# Variants of a nanobody against dynein axonemal light chain 1

Our target was dynein axonemal light chain 1 from Orbiculariae: MGKGIAFKDGLKKWSEKTGENASEATVIKLNGWIPSIDKLDASLSTLTNCEKLSLSTNMIDKLTNLNTLSKVKILSVGRNNLKSLNGVEGISETLEELWASYNNIDKLKAAASLKNLRVLYLSNNNLKDVNELKHLAELPKLEDLVLKGCPIESTLGENYRSKVAEIIPHLKKLDGTSLISSEPAEEEEES

Our starting nanobody, numbered sequentially rather than by an antibody scheme, was: EVQLVESGGGVVQPGGSLRLSCAASGFNLSDYNLYWYRQAAGIERELIASIIDDDFILYVDSVKGRFTISRDNSENTMYLQMNSLRAEDTGLYYCARKRKGSVSGRLGSFYWGQGTLVTVSS

Predicted starting complex, target first:
């Protein structure tokens, strides 16, 4: 059993396998890499046209060097070893979707910088404190959130959906299910 | 008829203060979660402050320490006290409501006021 590899080594192999130039590619998928990628590095700066970067199912524990991804709109980092989202601030200008389910994330302050974010997947992370949700309330475009499987879900119990919807009142979808009623609003006012 | 009417906007210099009012009619504010949003030209409305479940108050970081949300149930009116105003605070300010304790999986729509304009300029 070996250690993981750096992003630069994964990217080199990706270029060899696909025949694509990293500086020209708009979609780069390094998900489930073998050997697993365990660190990001400065070679991310070669991804000058990348709009979607998938690094899911690897062993990454820190989000470094993201500030060089000047066009990235979708970052997939699910099933890694992240304890926080620190570093995502580097792509706040462009990022629209962050897929980060199945990590160990317990704080959301870094996500507050992502003013263009519309989609945030955080299922099966370590979020437990309801006050962390106020960082997501700062995201004016956030409409699709997944938190299923985090401790906050079980802690809030039957109040989970209503509490999230109250704190992030512009949210449209939680855990794959719409928060926007198709029924007339007056029925809700009377109940 | 349900109405939310914002007032108190105007032109103010940087560092100045304004107090916005949101007068409600046709319903009791005490039955609802209450929100202030603002909208600068060309961008989406952003939440800036809220009162949830009567006493859980949220402020976004950009206004924390400068703005104070409050309400007066006897006047059926919500307020936003805005101090230390900055140029980036310029925009239309909307009050909004959502019903407390919405049933699981279904939520009432936001009800919005018409907005009151705040301009921070020298």

Every structure and every effect on binding described here was predicted by computation, not measured.

## Tyr32 to Glu

The first variant changed Tyr32 to Glu in the nanobody's CDR1, and it was predicted to bind about as well as the starting sequence. Neither side chain held a lasting contact with the target. That probably explains why an aromatic ring could give way to a negative charge, even though the binder shifted. The starting design remained the parent sequence.

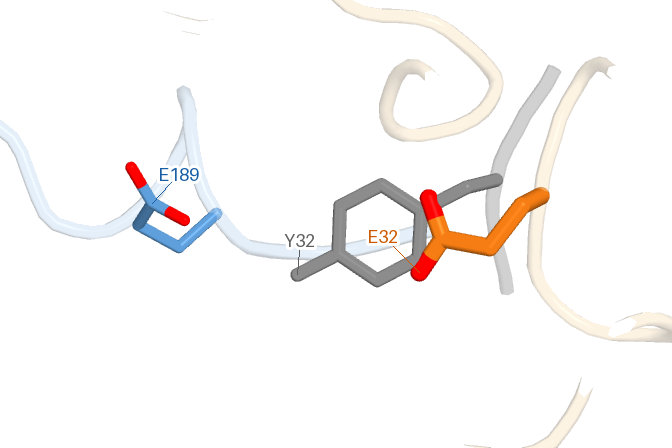
Tyr32 to Glu is shown with target Glu189, with the old side chain in gray, the new one in orange and the target in blue. Each close-up shows one of several predicted models, with close polar atoms joined by dashes; some don't hold up in repeat predictions, and the text doesn't count them.

## Lys98 to Asp

Lys98 to Asp, in CDR3, was predicted to bind far more weakly. The lysine had donated a hydrogen bond to the backbone of target Pro169, whereas the variant could not be placed reliably on the target. Aspartate is shorter, oppositely charged and unable to donate that bond, any of which may have mattered. Lys98 stayed.

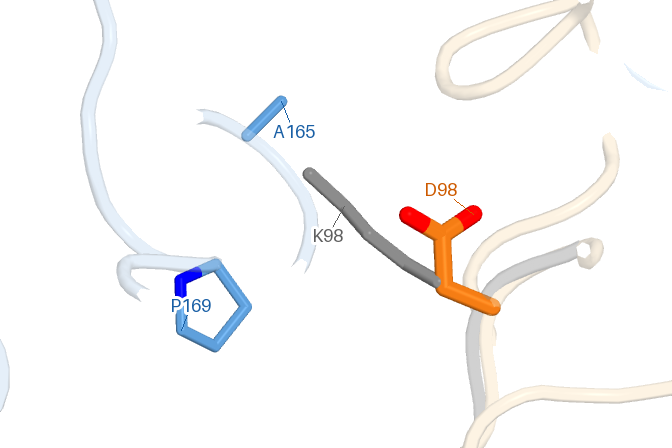
Lys98 to Asp is shown with target Ala165 and Pro169, with the variant overlaid on the parent's pose.

## Arg99 to His

Next door, Arg99 to His left predicted binding essentially unchanged. The arginine had only grazed target Glu188, and the histidine only grazed Glu166. As the binder moved, its Ile57 gained a backbone hydrogen bond to target Lys134, and its Val103 settled against target Ser162. These added contacts brought no net benefit, and the mutation was not kept.

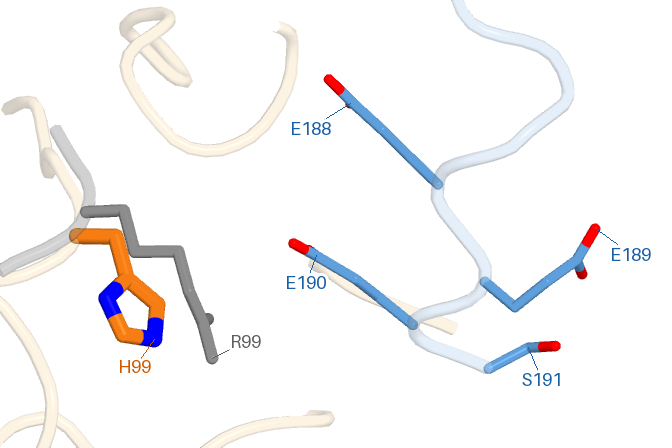
Arg99 to His is shown with target Glu188, Glu189, Glu190 and Ser191.

## Phe56 to His

In CDR2, Phe56 to His was predicted to destabilize the complex severely. The phenylalanine had rested against target Ile167, and with histidine no dependable binding arrangement emerged. Both residues have flat rings, but histidine is smaller and more polar, so it was probably a poor partner for that hydrocarbon side chain. The parent sequence kept Phe56.

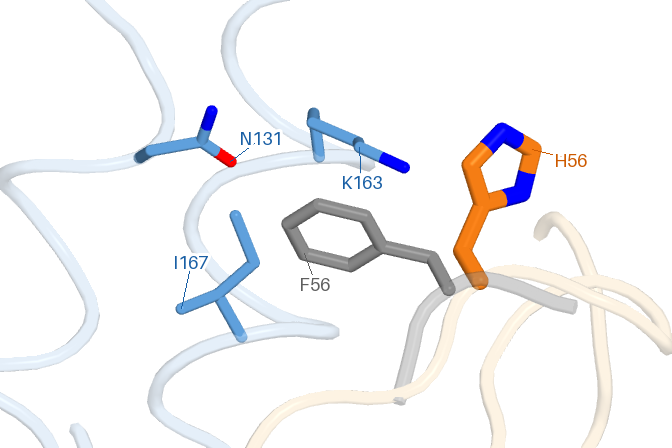
Phe56 to His is shown with target Asn131, Lys163 and Ile167.

## Tyr32 to Arg

Back in CDR1, Tyr32 to Arg was predicted to bind worse and was dropped. The tyrosine had no persistent partner on the target, and the variant's placement was uncertain. Recall that glutamate was tolerated here. Arginine's positive charge or length may have been the trouble, but the contacts did not explain the result.

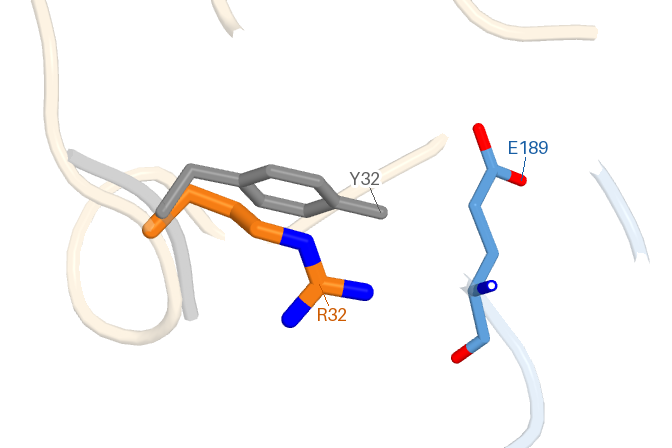
Tyr32 to Arg is shown with target Glu189, with the variant overlaid on the parent's pose.

## Tyr35 to Asn

The variant with Tyr35 to Asn, also in CDR1, was predicted to bind more weakly. This tyrosine had both hydrogen-bonded to the backbone of target Glu166 and leaned on Pro169. With asparagine, the complex was poorly defined. Asparagine can form hydrogen bonds too, but it presumably lacked the reach and the broad ring needed for those jobs. Tyr35 was retained.

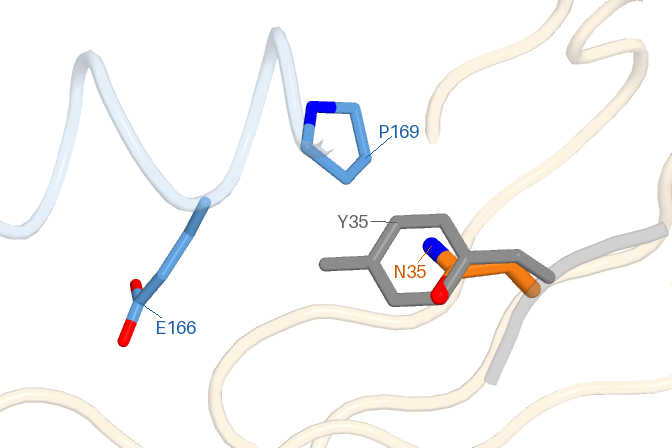
Tyr35 to Asn is shown with target Glu166 and Pro169.

## Phe110 to Leu

Phe110 to Leu, in CDR3, was predicted to bind far more tightly, and this variant became the parent sequence. What changed at the interface? Both side chains lay against target Pro169, so the contact alone did not tell us. One plausible reading is that the bulky, rigid phenyl ring fitted awkwardly there, while the smaller leucine was easier to accommodate.

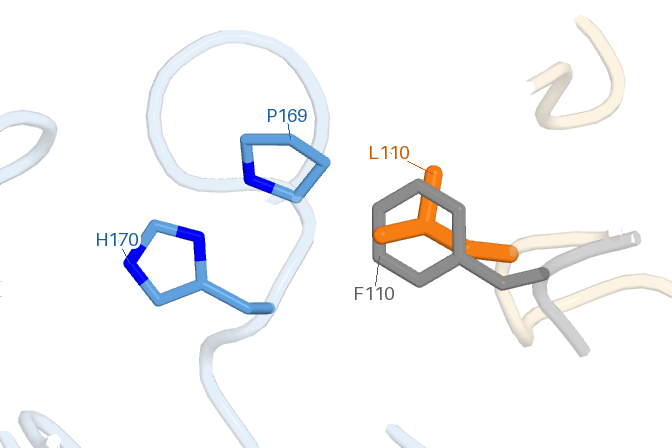
Phe110 to Leu is shown with target Pro169 and His170.

## Tyr111 to Phe

With Leu110 in place, Tyr111 to Phe made no appreciable difference to predicted binding. The mutation removed only a hydroxyl group from this CDR3 residue. Neither ring engaged the target consistently, so the hydroxyl apparently had little to contribute. The parent sequence stood.

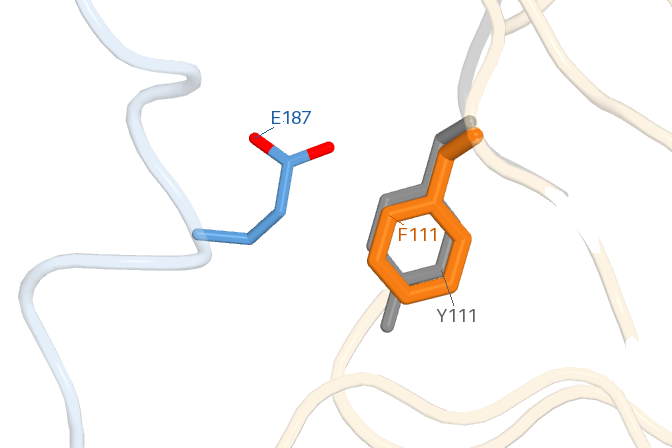
Tyr111 to Phe is shown with target Glu187.

## Leu110 to Gln

Leu110 to Gln was predicted to bind about as tightly as the parent sequence. Glutamine gave up leucine's contact with target Pro169 and found no stable replacement, and the binder repositioned. Its Phe56 and the backbone of its Ile57 picked up target Lys134, while its Lys98 met target Ala165. Meanwhile, binder Tyr37 lost its packing against target Pro169, binder Leu58 left target Ile167, and binder Lys64 moved away from the like charge of target Lys134.

These changes may have balanced out. The result also suggests that the earlier gain owed more to removing phenylalanine than to leucine's hydrophobic contact. Leu110 was carried forward.

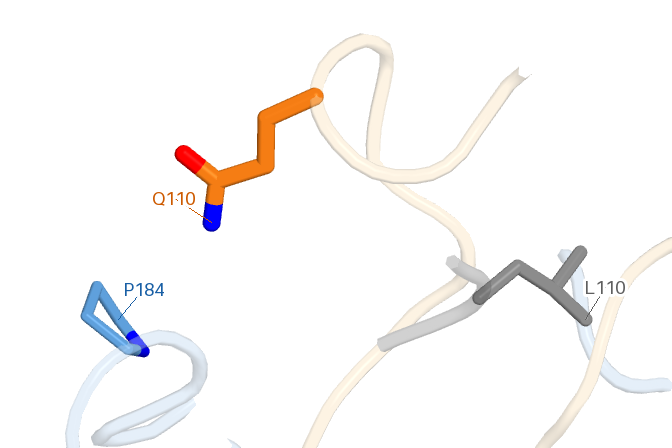
Leu110 to Gln is shown with target Pro184, with the parent overlaid on the variant's pose.

## Val103 to Thr

Val103 to Thr, in CDR3, was predicted neither to stabilize nor to destabilize the complex. Valine had brushed target Ser162, Ala165 and Leu179, while threonine, similar in shape but polar, brushed Glu158. With such light contacts, there was probably little to gain or lose. Val103 remained.

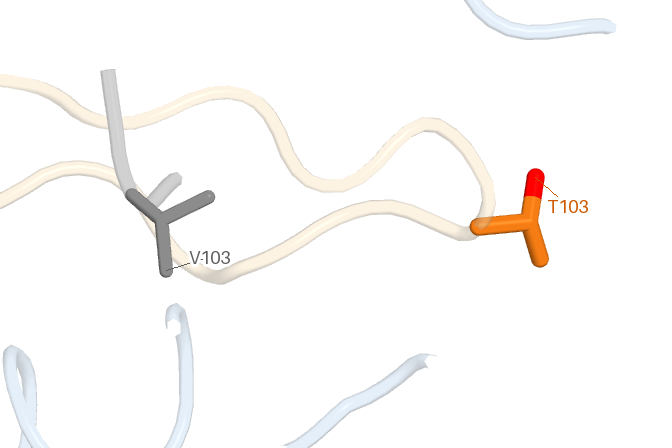
Val103 to Thr is shown with the parent overlaid on the variant's pose and no target residue near enough to draw.

## Ser104 to Val

One residue along, Ser104 to Val also left predicted affinity about level. Serine had no regular contact with the target, and valine just reached target Leu179 as the binder shifted. A glancing touch between hydrophobic residues likely buried too little surface to matter, and the variant was set aside.

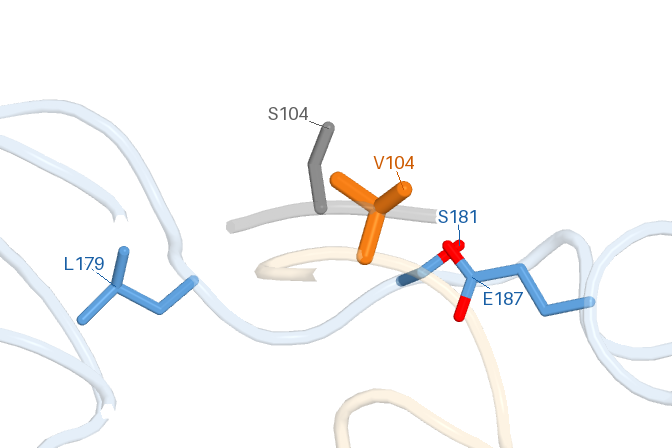
Ser104 to Val is shown with target Leu179, Ser181 and Glu187.

## Val103 to Phe

Val103 to Phe was predicted to bind much like the parent sequence. Valine's faint contacts with target Ser162, Ala165 and Leu179 gave way to a faint one with Glu186. The larger ring apparently found no hydrophobic pocket to fill. Neither polarity nor bulk had helped at this position, so valine stayed.

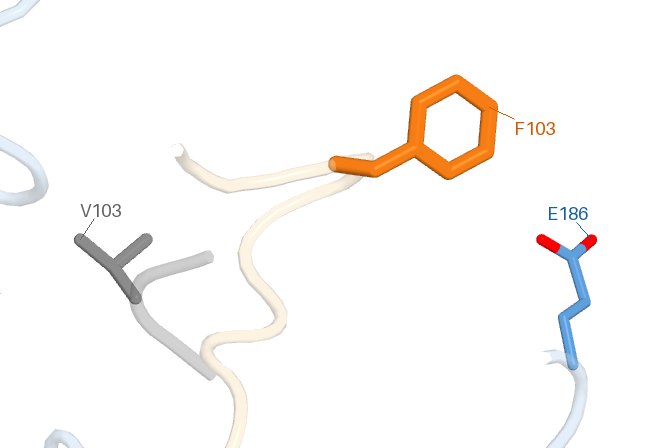
Val103 to Phe is shown with target Glu186, with the parent overlaid on the variant's pose.

## Ile52 to Tyr

Ile52 to Tyr, in CDR2, was predicted to destabilize the complex. Isoleucine had nestled against target Glu166 and Ile167. Tyrosine kept the Glu166 contact and even added a hydrogen bond to its backbone, but it lost Ile167, and the binder moved. Binder Asp53 lost its salt bridge with target Lys163, although it also escaped the like charge of Glu166, and binder Phe56 came off target Ile167.

The larger side chain seems to have gained its hydrogen bond at its neighbors' expense. Ile52 was kept.

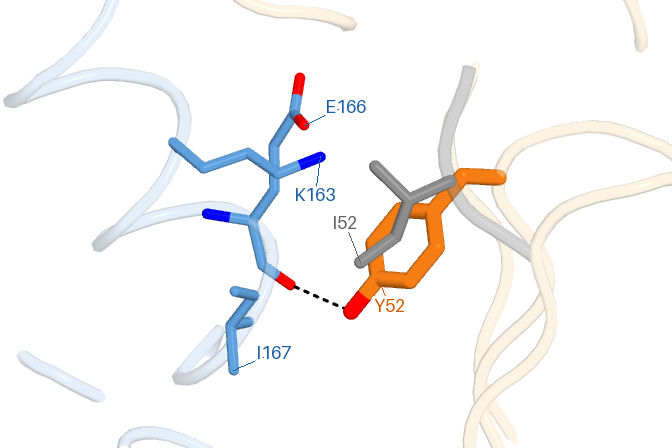
Ile52 to Tyr is shown with target Lys163, Glu166 and Ile167.

## Leu107 to Thr

In CDR3, Leu107 to Thr had little effect on predicted binding. In the parent sequence, leucine only skimmed target Ala185 and Glu186, and threonine likewise skimmed Glu189. Binder Lys98 traded its hydrogen bond to the backbone of target Pro169 for packing against Ala165, perhaps an even exchange. The mutation was not adopted.

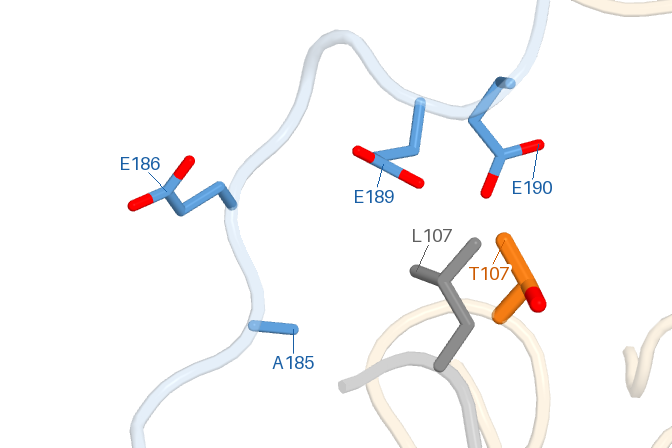
Leu107 to Thr is shown with target Ala185, Glu186, Glu189 and Glu190.

## Arg106 to Gly

Arg106 to Gly, in the same loop, was predicted to bind better and was kept. Arginine had made only marginal contact with target Ser181, Glu183 and Pro184. Glycine instead formed backbone-to-backbone hydrogen bonds with target Pro169 and Leu171. In the shifted complex, binder Gly105 bonded in the same way to target Leu179, and binder Leu107 lay against target His170. Binder Leu58 lost target Ile167, and binder Lys98 lost its bond to target Pro169.

How could removing a side chain help? Glycine is small and can adopt backbone angles that other residues disfavor, which probably let the loop lie close along the target's main chain.

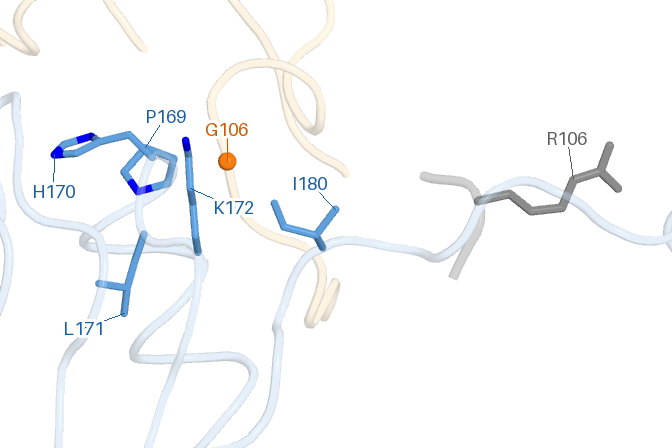
Arg106 to Gly is shown with target Pro169, His170, Leu171, Lys172 and Ile180, with the parent overlaid on the variant's pose.

## Phe110 to Leu with Arg106 to Gly

The best design of the series carried Phe110 to Leu and Arg106 to Gly, and it was predicted to bind far more tightly than the start, with a confidently modelled interface.

Its sequence was: EVQLVESGGGVVQPGGSLRLSCAASGFNLSDYNLYWYRQAAGIERELIASIIDDDFILYVDSVKGRFTISRDNSENTMYLQMNSLRAEDTGLYYCARKRKGSVSGGLGSLYWGQGTLVTVSS

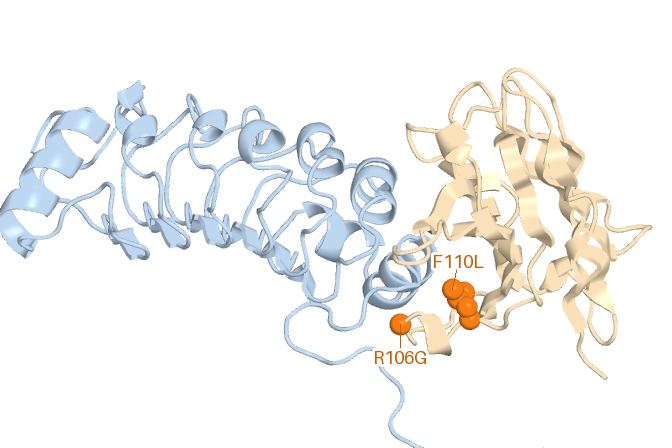
The whole final complex is shown with the target in pale blue, the binder in pale orange, and Phe110 to Leu and Arg106 to Gly marked by orange spheres.

So what did this target want from a binder? The predictions favored hydrophobic side chains over target Ile167, supplied by binder Ile52 and Phe56, with binder Asp53 alongside, paired with target Lys163. Around target Pro169 they favored binder Tyr35, Tyr37 and Leu110, although glutamine served about as well at 110. The tyrosines also supplied hydrogen bonds, Tyr35 to the backbone of target Glu166 and Tyr37 to target His170.

In CDR3, the predictions favored a long hydrogen-bond donor at Lys98, which ended up bonded to the backbone of target Ala165, and glycine at 106 for close backbone pairing. The mutations tried at binder positions 99, 103, 104, 107 and 111 mattered little, though all were made before Gly106 changed the loop's contacts. The predictions argued against arginine at 32, a short polar residue at 35, a bulky tyrosine at 52, a polar ring at 56, aspartate at 98 and phenylalanine at 110.